# Reshaping a nanobody against a general stress protein

The starting design is a nanobody that sits against a Flavobacteriaceae general stress protein, using all three binding loops (CDR1, CDR2 and CDR3) and some framework residues. All structures and binding effects here are computed predictions, not laboratory measurements.

Target: MGLFDSFLHNETPKWPGFSLESMAQLEELIESSFSIPQLVFKHSTRCSISRYVLNDFISGYSFSAPDFGAWYLDLLNFRSISNAVAERLEVTHQSPQLLVIKNGKVVAHGSHEQINSLALSSFLN

Starting design: QVQLAESGGGLVQPGGSLRLSCSASGGTDDINTMGWYRQAPGKQRELVASISLLKSGITNYADSVKGRFTISRDNVEKRVYLEMNNLKPEDTAVYYCNANDYDINYWGQGTQVTVSS

Folding the sequences together gives this model.
Amino acid sequence: MGLFDSFLHNETPKWPGFSLESMAQLEELIESSFSIPQLVFKHSTRCSISRYVLNDFISGYSFSAPDFGAWYLDLLNFRSISNAVAERLEVTHQSPQLLVIKNGKVVAHGSHEQINSLALSSFLN
Amino acid sequence: QVQLAESGGGLVQPGGSLRLSCSASGGTDDINTMGWYRQAPGKQRELVASISLLKSGITNYADSVKGRFTISRDNVEKRVYLEMNNLKPEDTAVYYCNANDYDINYWGQGTQVTVSS
Repeated sequence: MGLFDSFLHNETPKWPGFSLESMAQLEELIESSFSIPQLVFKHSTRCSISRYVLNDFISGYSFSAPDFGAWYLDLLNFRSISNAVAERLEVTHQSPQLLVIKNGKVVAHGSHEQINSLALSSFLN
Repeated sequence: QVQLAESGGGLVQPGGSLRLSCSASGGTDDINTMGWYRQAPGKQRELVASISLLKSGITNYADSVKGRFTISRDNVEKRVYLEMNNLKPEDTAVYYCNANDYDINYWGQGTQVTVSS
């Protein structure tokens, strides 16, 4: 184990919510968005820019339940779910991408470095 | 190994029109979305328009171009077009074609659009 690997131990903070891995969960988060805003973060571990964006997002995430439902979508393993998200919520796919969902609709989205420029506190309630 | 080739840039007067074209070649089977970004000197690259290559053909536009620009696709040829009407000096930028296959972004070399009297 190299020194660099040692510094990277636990480098990826735990996702603060759920993993989006099924169509049933997609229906659940859409339905929940009528009560609590929902976040969908699309991420691929094969893209280095995507990793930095994810780490910055998690590190700066200061919300707790019931502020947002927070969903992580693994783009490498769940392409059919990613297609359904784009089709159902009517936002073109990007990687990485954050969607803010209220009342069954995307009210804000960002991709790449713009994800961490979204003022999430403005979408509460 | 997706390769993108843009064309259609140039110099135009304010109020003029241009049509950009982008074709994707190589391993294109998984391309989900294509579109156009632009970058003016000293600015970050920004989305102009995107279109899904999935069944619905959903589009997204930057607010600054809505009503003036139209993106369209030829899904068989993996080609997208950007019709740019009523061009303004603030539209001056290098325009980059983009394609995404869920996790990888592919970029063209860029084509210059200059709107000047």

Numbering is sequential along each chain, not an antibody scheme, and residues belong to the nanobody unless marked as the target's. CDR1 meets target R79, N83 and H93, CDR2 lies along target E87, E90 and T92, and CDR3 reaches target S44, R79, H93 and S95.

## D to Y at position 103

What does an aromatic ring do here in CDR3?

Result: The mutant scores below the starting design. D103 hydrogen-bonds to target S44 and rests against target L76, where tyrosine may be too bulky. The mutant has no reliable modelled placement.

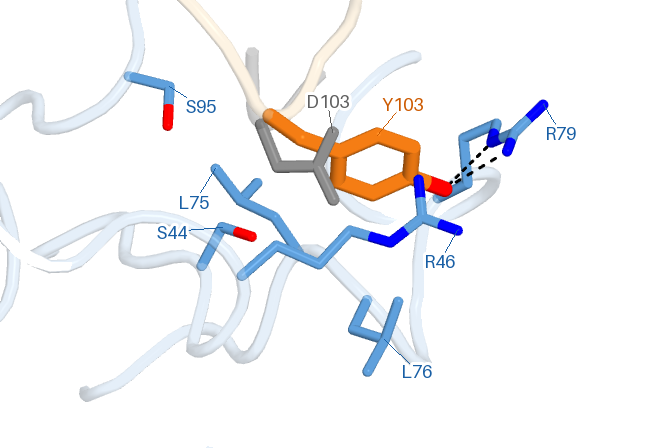
D to Y at position 103 near target S44 and L76, with the old side chain gray, the new one orange and target residues blue. Each close-up shows one of several predicted models, with close polar atoms joined by dashes; the text goes by what most predictions agree on, which may be fewer bonds.

## I to A at position 58, N to Y at position 100, Y to F at position 102

How do these mutations fare together?

Result: They are expected to enhance affinity and are carried forward. A58 keeps touching target E90 and trades target T92 for V91. Y100 exchanges a hydrogen bond to target H93 for one to target H112 and lies against target Q94 and S95.

F102 stays against target R79 and N83 but loses hydrogen bonds to target N83 and S95. Elsewhere, K55's backbone bonds to target E87, and N60 leaves target T92. Broader aromatic packing may help, but no mutation can be credited alone.

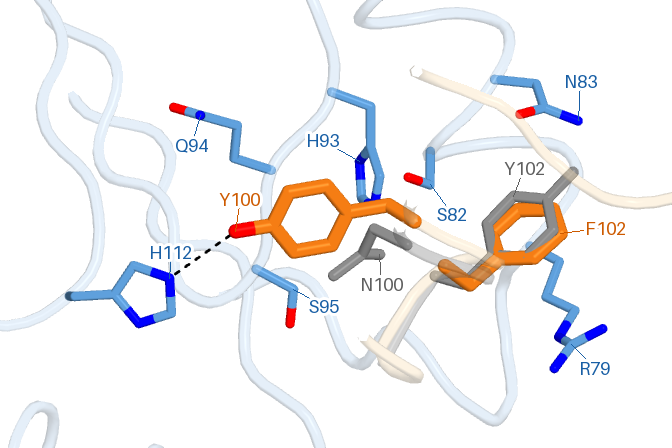
Y to F at position 102 and N to Y at position 100, near target R79, Q94 and H112.

## S to N at position 50

Does an amide suit this CDR2 site?

Result: Computed binding goes up, and N50 is kept. Like serine, it touches and hydrogen-bonds to target T92, while Y100 loses its bond to target H112. These contacts do not explain the gain.

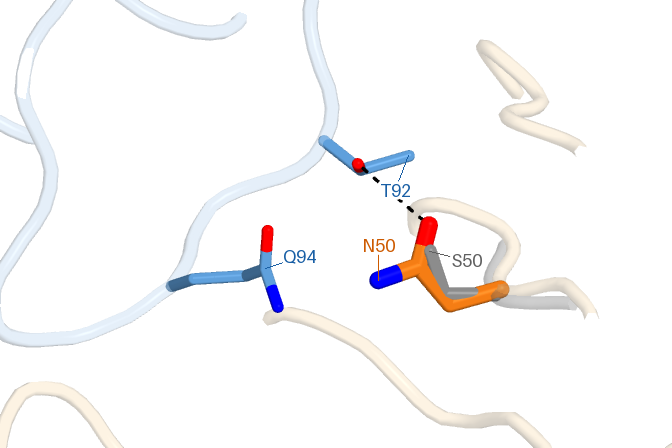
S to N at position 50, near target T92 and Q94.

## N to V at position 32, N to Q at position 50, F to E at position 102

What follows from changing every loop?

Result: The mutant scores far below the best design so far and cannot be placed with confidence. Valine cannot reproduce N32's hydrogen bond to target N83, glutamine may overshoot target T92, and glutamate removes the ring beside target R79.

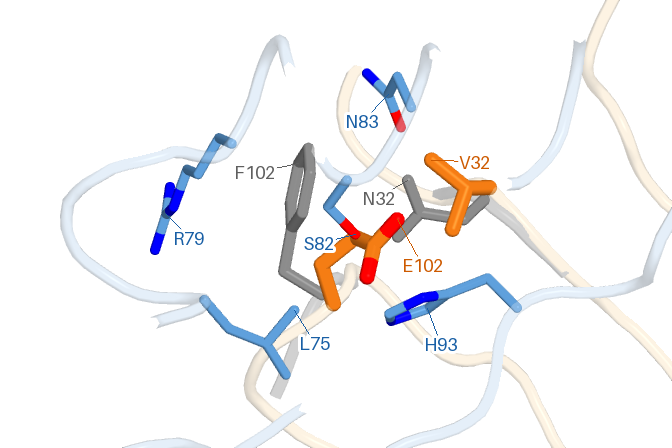
F to E at position 102 and N to V at position 32, overlaid on the earlier pose near target R79 and N83.

## I to G at position 51, L to D at position 54

How does CDR2 respond to fewer hydrophobic side chains?

Result: Computed binding drops sharply, leaving the pose uncertain. L54 rests on target N83 and E87, so aspartate may meet charge repulsion. I51 only grazes target T92, but glycine could loosen the loop.

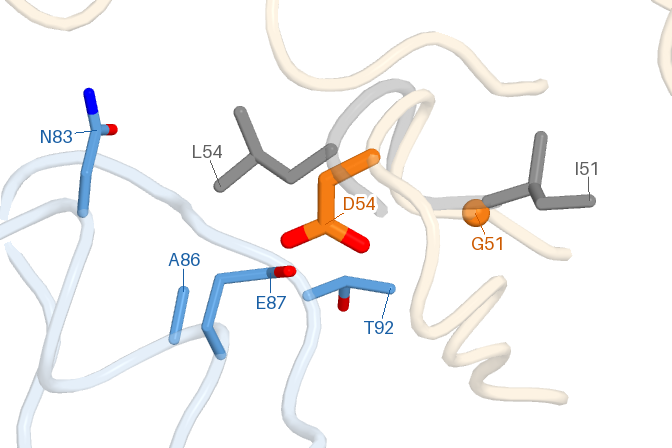
L to D at position 54 and I to G at position 51, overlaid on the earlier pose near target E87 and T92.

## S to Q at position 56, D to L at position 103

What happens when these polar residues change?

Result: Affinity is expected to fall greatly, and no dependable pose emerges. Leucine cannot keep D103's hydrogen bond to target S44 or the salt bridge it now makes with target R46. Glutamine may disturb S56's bonds to target E87.

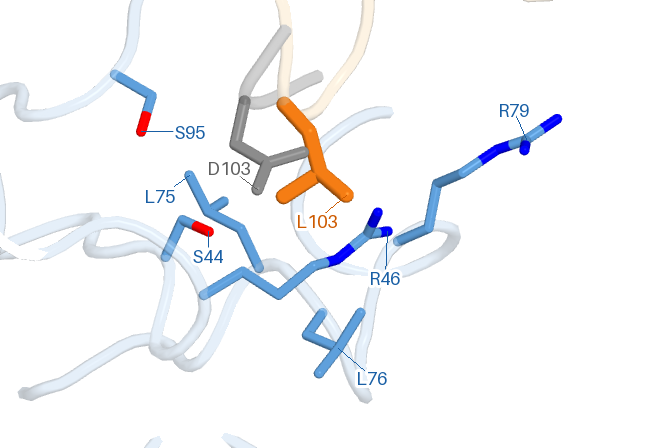
D to L at position 103, near target S44 and R46.

## K to P at position 55

Does proline fit in CDR2?

Result: Computed binding is essentially unchanged, so K55 stays. Proline swaps a backbone hydrogen bond to target E87 for packing against it, and D103 gains packing with target R46, perhaps offsetting the loss.

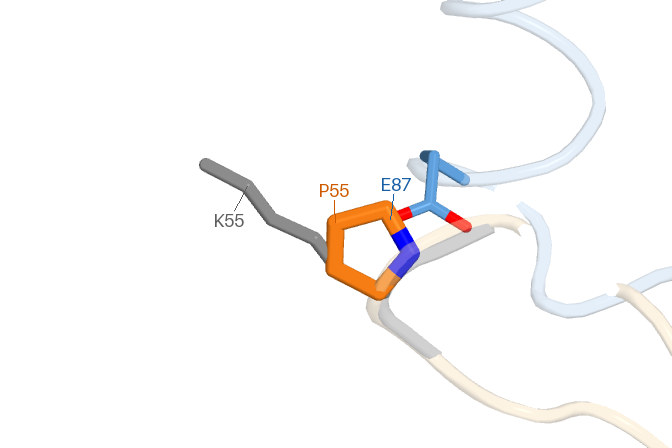
K to P at position 55, near target E87.

## T to L at position 33, K to N at position 55, I to W at position 104

Where does this combination rank?

Result: It scores far below the best design so far, with its placement unresolved. Leucine lacks the hydroxyl that bonds T33 to the backbone of target H93. Tryptophan may crowd target R46, which I104 only brushes.

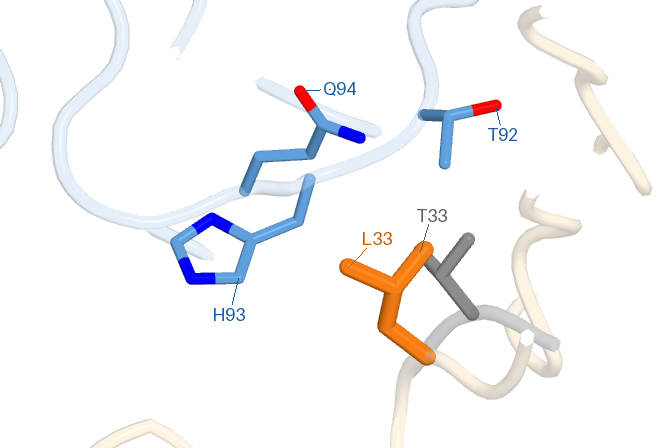
T to L at position 33, near target H93.

## S to Y at position 52

Is there room for a ring here?

Result: Computed binding goes down steeply. S52 makes only slight contact with target E87 and T92. The mutant has no trustworthy pose, but the space may be too tight for tyrosine.

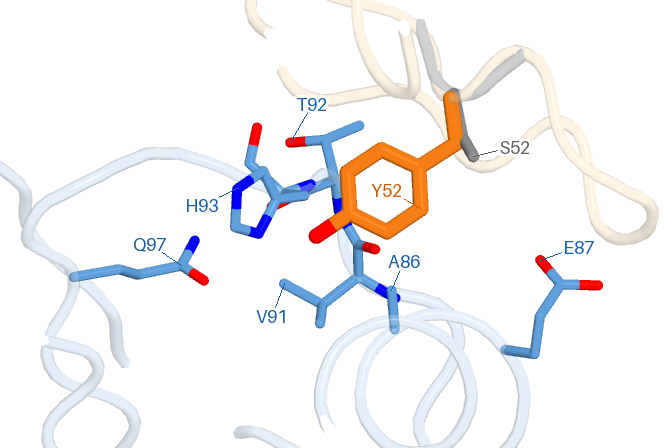
S to Y at position 52, overlaid on the earlier pose near target E87 and T92.

## S to F at position 52, S to V at position 56

What if both serines become hydrophobic?

Result: The pair is expected to reduce affinity greatly, and the pose is unsettled. Phenylalanine may crowd position 52, while valine cannot make S56's side-chain hydrogen bond to target E87.

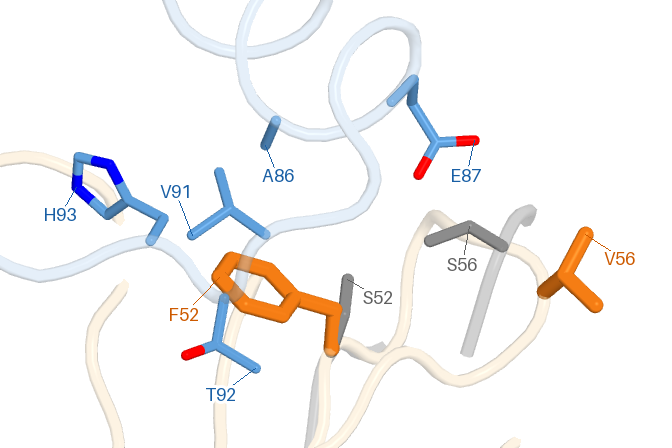
S to V at position 56 and S to F at position 52, overlaid on the earlier pose near target E87 and T92.

## T to V at position 33

Does swapping a hydroxyl for a methyl matter?

Result: Computed binding plunges, with no convincing pose. Valine closely matches threonine's shape, which points to the hydrogen bond with the backbone of target H93 as the likely loss.

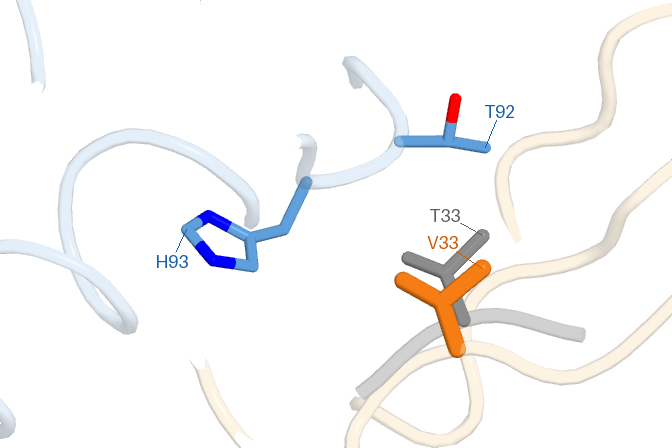
T to V at position 33, near target T92 and H93.

## I to V at position 51, S to K at position 56, Y to R at position 100

How does added positive charge fare?

Result: The mutant scores far below the best design so far. K56 gains a salt bridge to target E90, and V51 still grazes target T92. R100 replaces the ring over target Q94 and S95, touching target H93 and Q94 and bonding to the backbone of target S95. The contacts leave the drop unexplained.

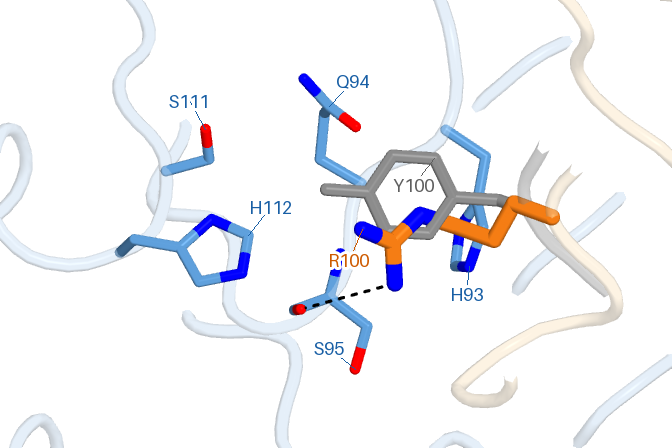
Y to R at position 100, near target H93, Q94 and S95.

## A to T at position 58, F to W at position 102

What do larger side chains do here?

Result: Computed binding goes down. T58 keeps alanine's partners, W102 adds contact with target S82, and Y100 regains its bond to target H112. Nothing in these contacts accounts for the decline.

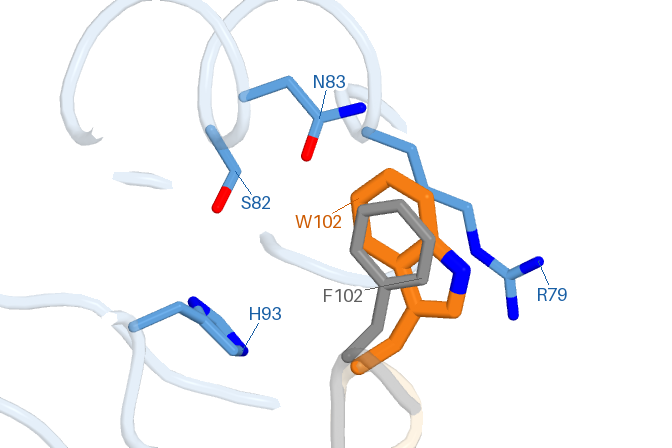
F to W at position 102, near target R79, S82 and N83.

## T to I at position 33, F to W at position 102, D to S at position 103

How does tryptophan fare in different company?

Result: A large loss of affinity is predicted, without a clear pose. Isoleucine cannot make T33's bond to target H93, and serine lacks the charge that pairs D103 with target R46. Both may contribute.

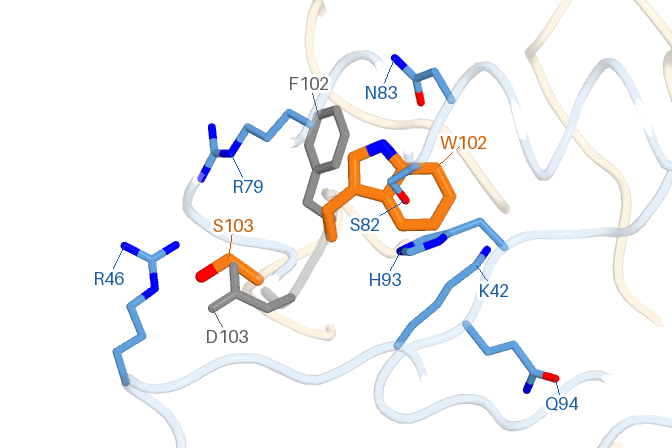
F to W at position 102 and D to S at position 103, overlaid on the earlier pose near target R46 and R79.

## N to P at position 32

Does proline fit in CDR1?

Result: Computed binding falls sharply. P32 still touches target H93 but loses the hydrogen bond to target N83. That loss, or backbone strain, may outweigh new contacts, including a salt bridge from D101 to target R79.

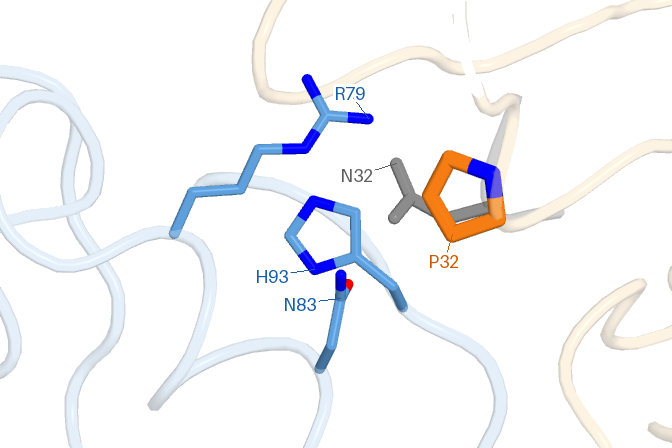
N to P at position 32, near target N83 and H93.

## T to N at position 33, S to R at position 56, Y to F at position 100

What comes of replacing these hydroxyl-bearing residues?

Result: The mutations are expected to reduce affinity greatly, and the mutant's position is uncertain. Phenylalanine retains Y100's ring, so disturbed bonds from T33 to target H93 and S56 to target E87 seem likelier causes.

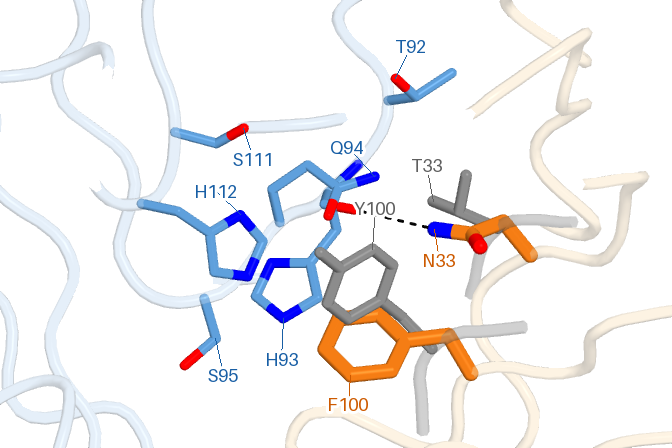
Y to F at position 100 and T to N at position 33, near target H93 and Q94.

## L to M at position 53, D to E at position 101

Do these conservative mutations make a difference?

Result: The mutant scores above the best design so far, and both mutations are kept. Neither position contacts the target steadily, before or after. Y100 gains packing against target H93, so the effect may be indirect.

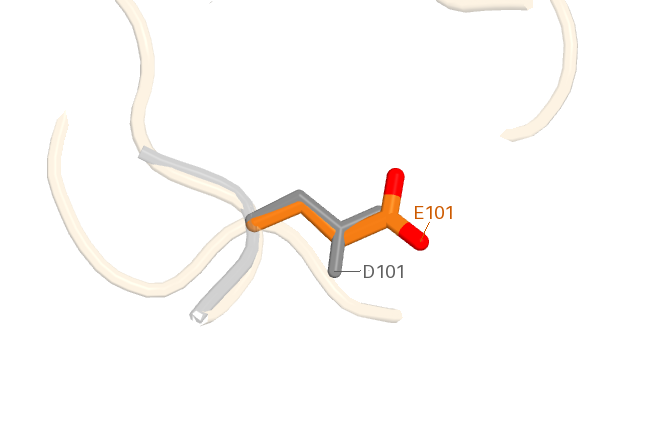
D to E at position 101, with no target residue close enough to draw.

## What this target wants

The overall best design carries N50, M53, A58, Y100, E101 and F102. It scores far above the start and has a confidently predicted interface.

Final design: QVQLAESGGGLVQPGGSLRLSCSASGGTDDINTMGWYRQAPGKQRELVANISMLKSGATNYADSVKGRFTISRDNVEKRVYLEMNNLKPEDTAVYYCNAYEFDINYWGQGTQVTVSS

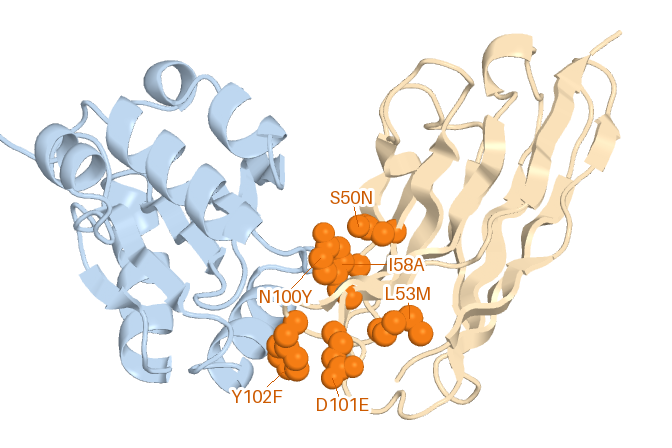
The final complex, with the target pale blue, the nanobody pale orange and mutated side chains as orange spheres.

The predictions favor compact polar anchors: N32 for target N83, T33's hydroxyl for the backbone of target H93, N50 for target T92, and an acidic D103 for target S44 and R46. Framework Y37, never varied, bonds to target Q94.

On the less direct evidence of combined mutations, they also favor S56 bonding to target E87, a hydrophobic L54 beside it, a small A58, and the rings of Y100 and F102 over target H93 to S95 and target R79 and N83, respectively.

They disfavor rings at position 52, proline at position 32, and replacing T33 or D103. Extra contacts, even salt bridges, do not by themselves mean stronger predicted binding.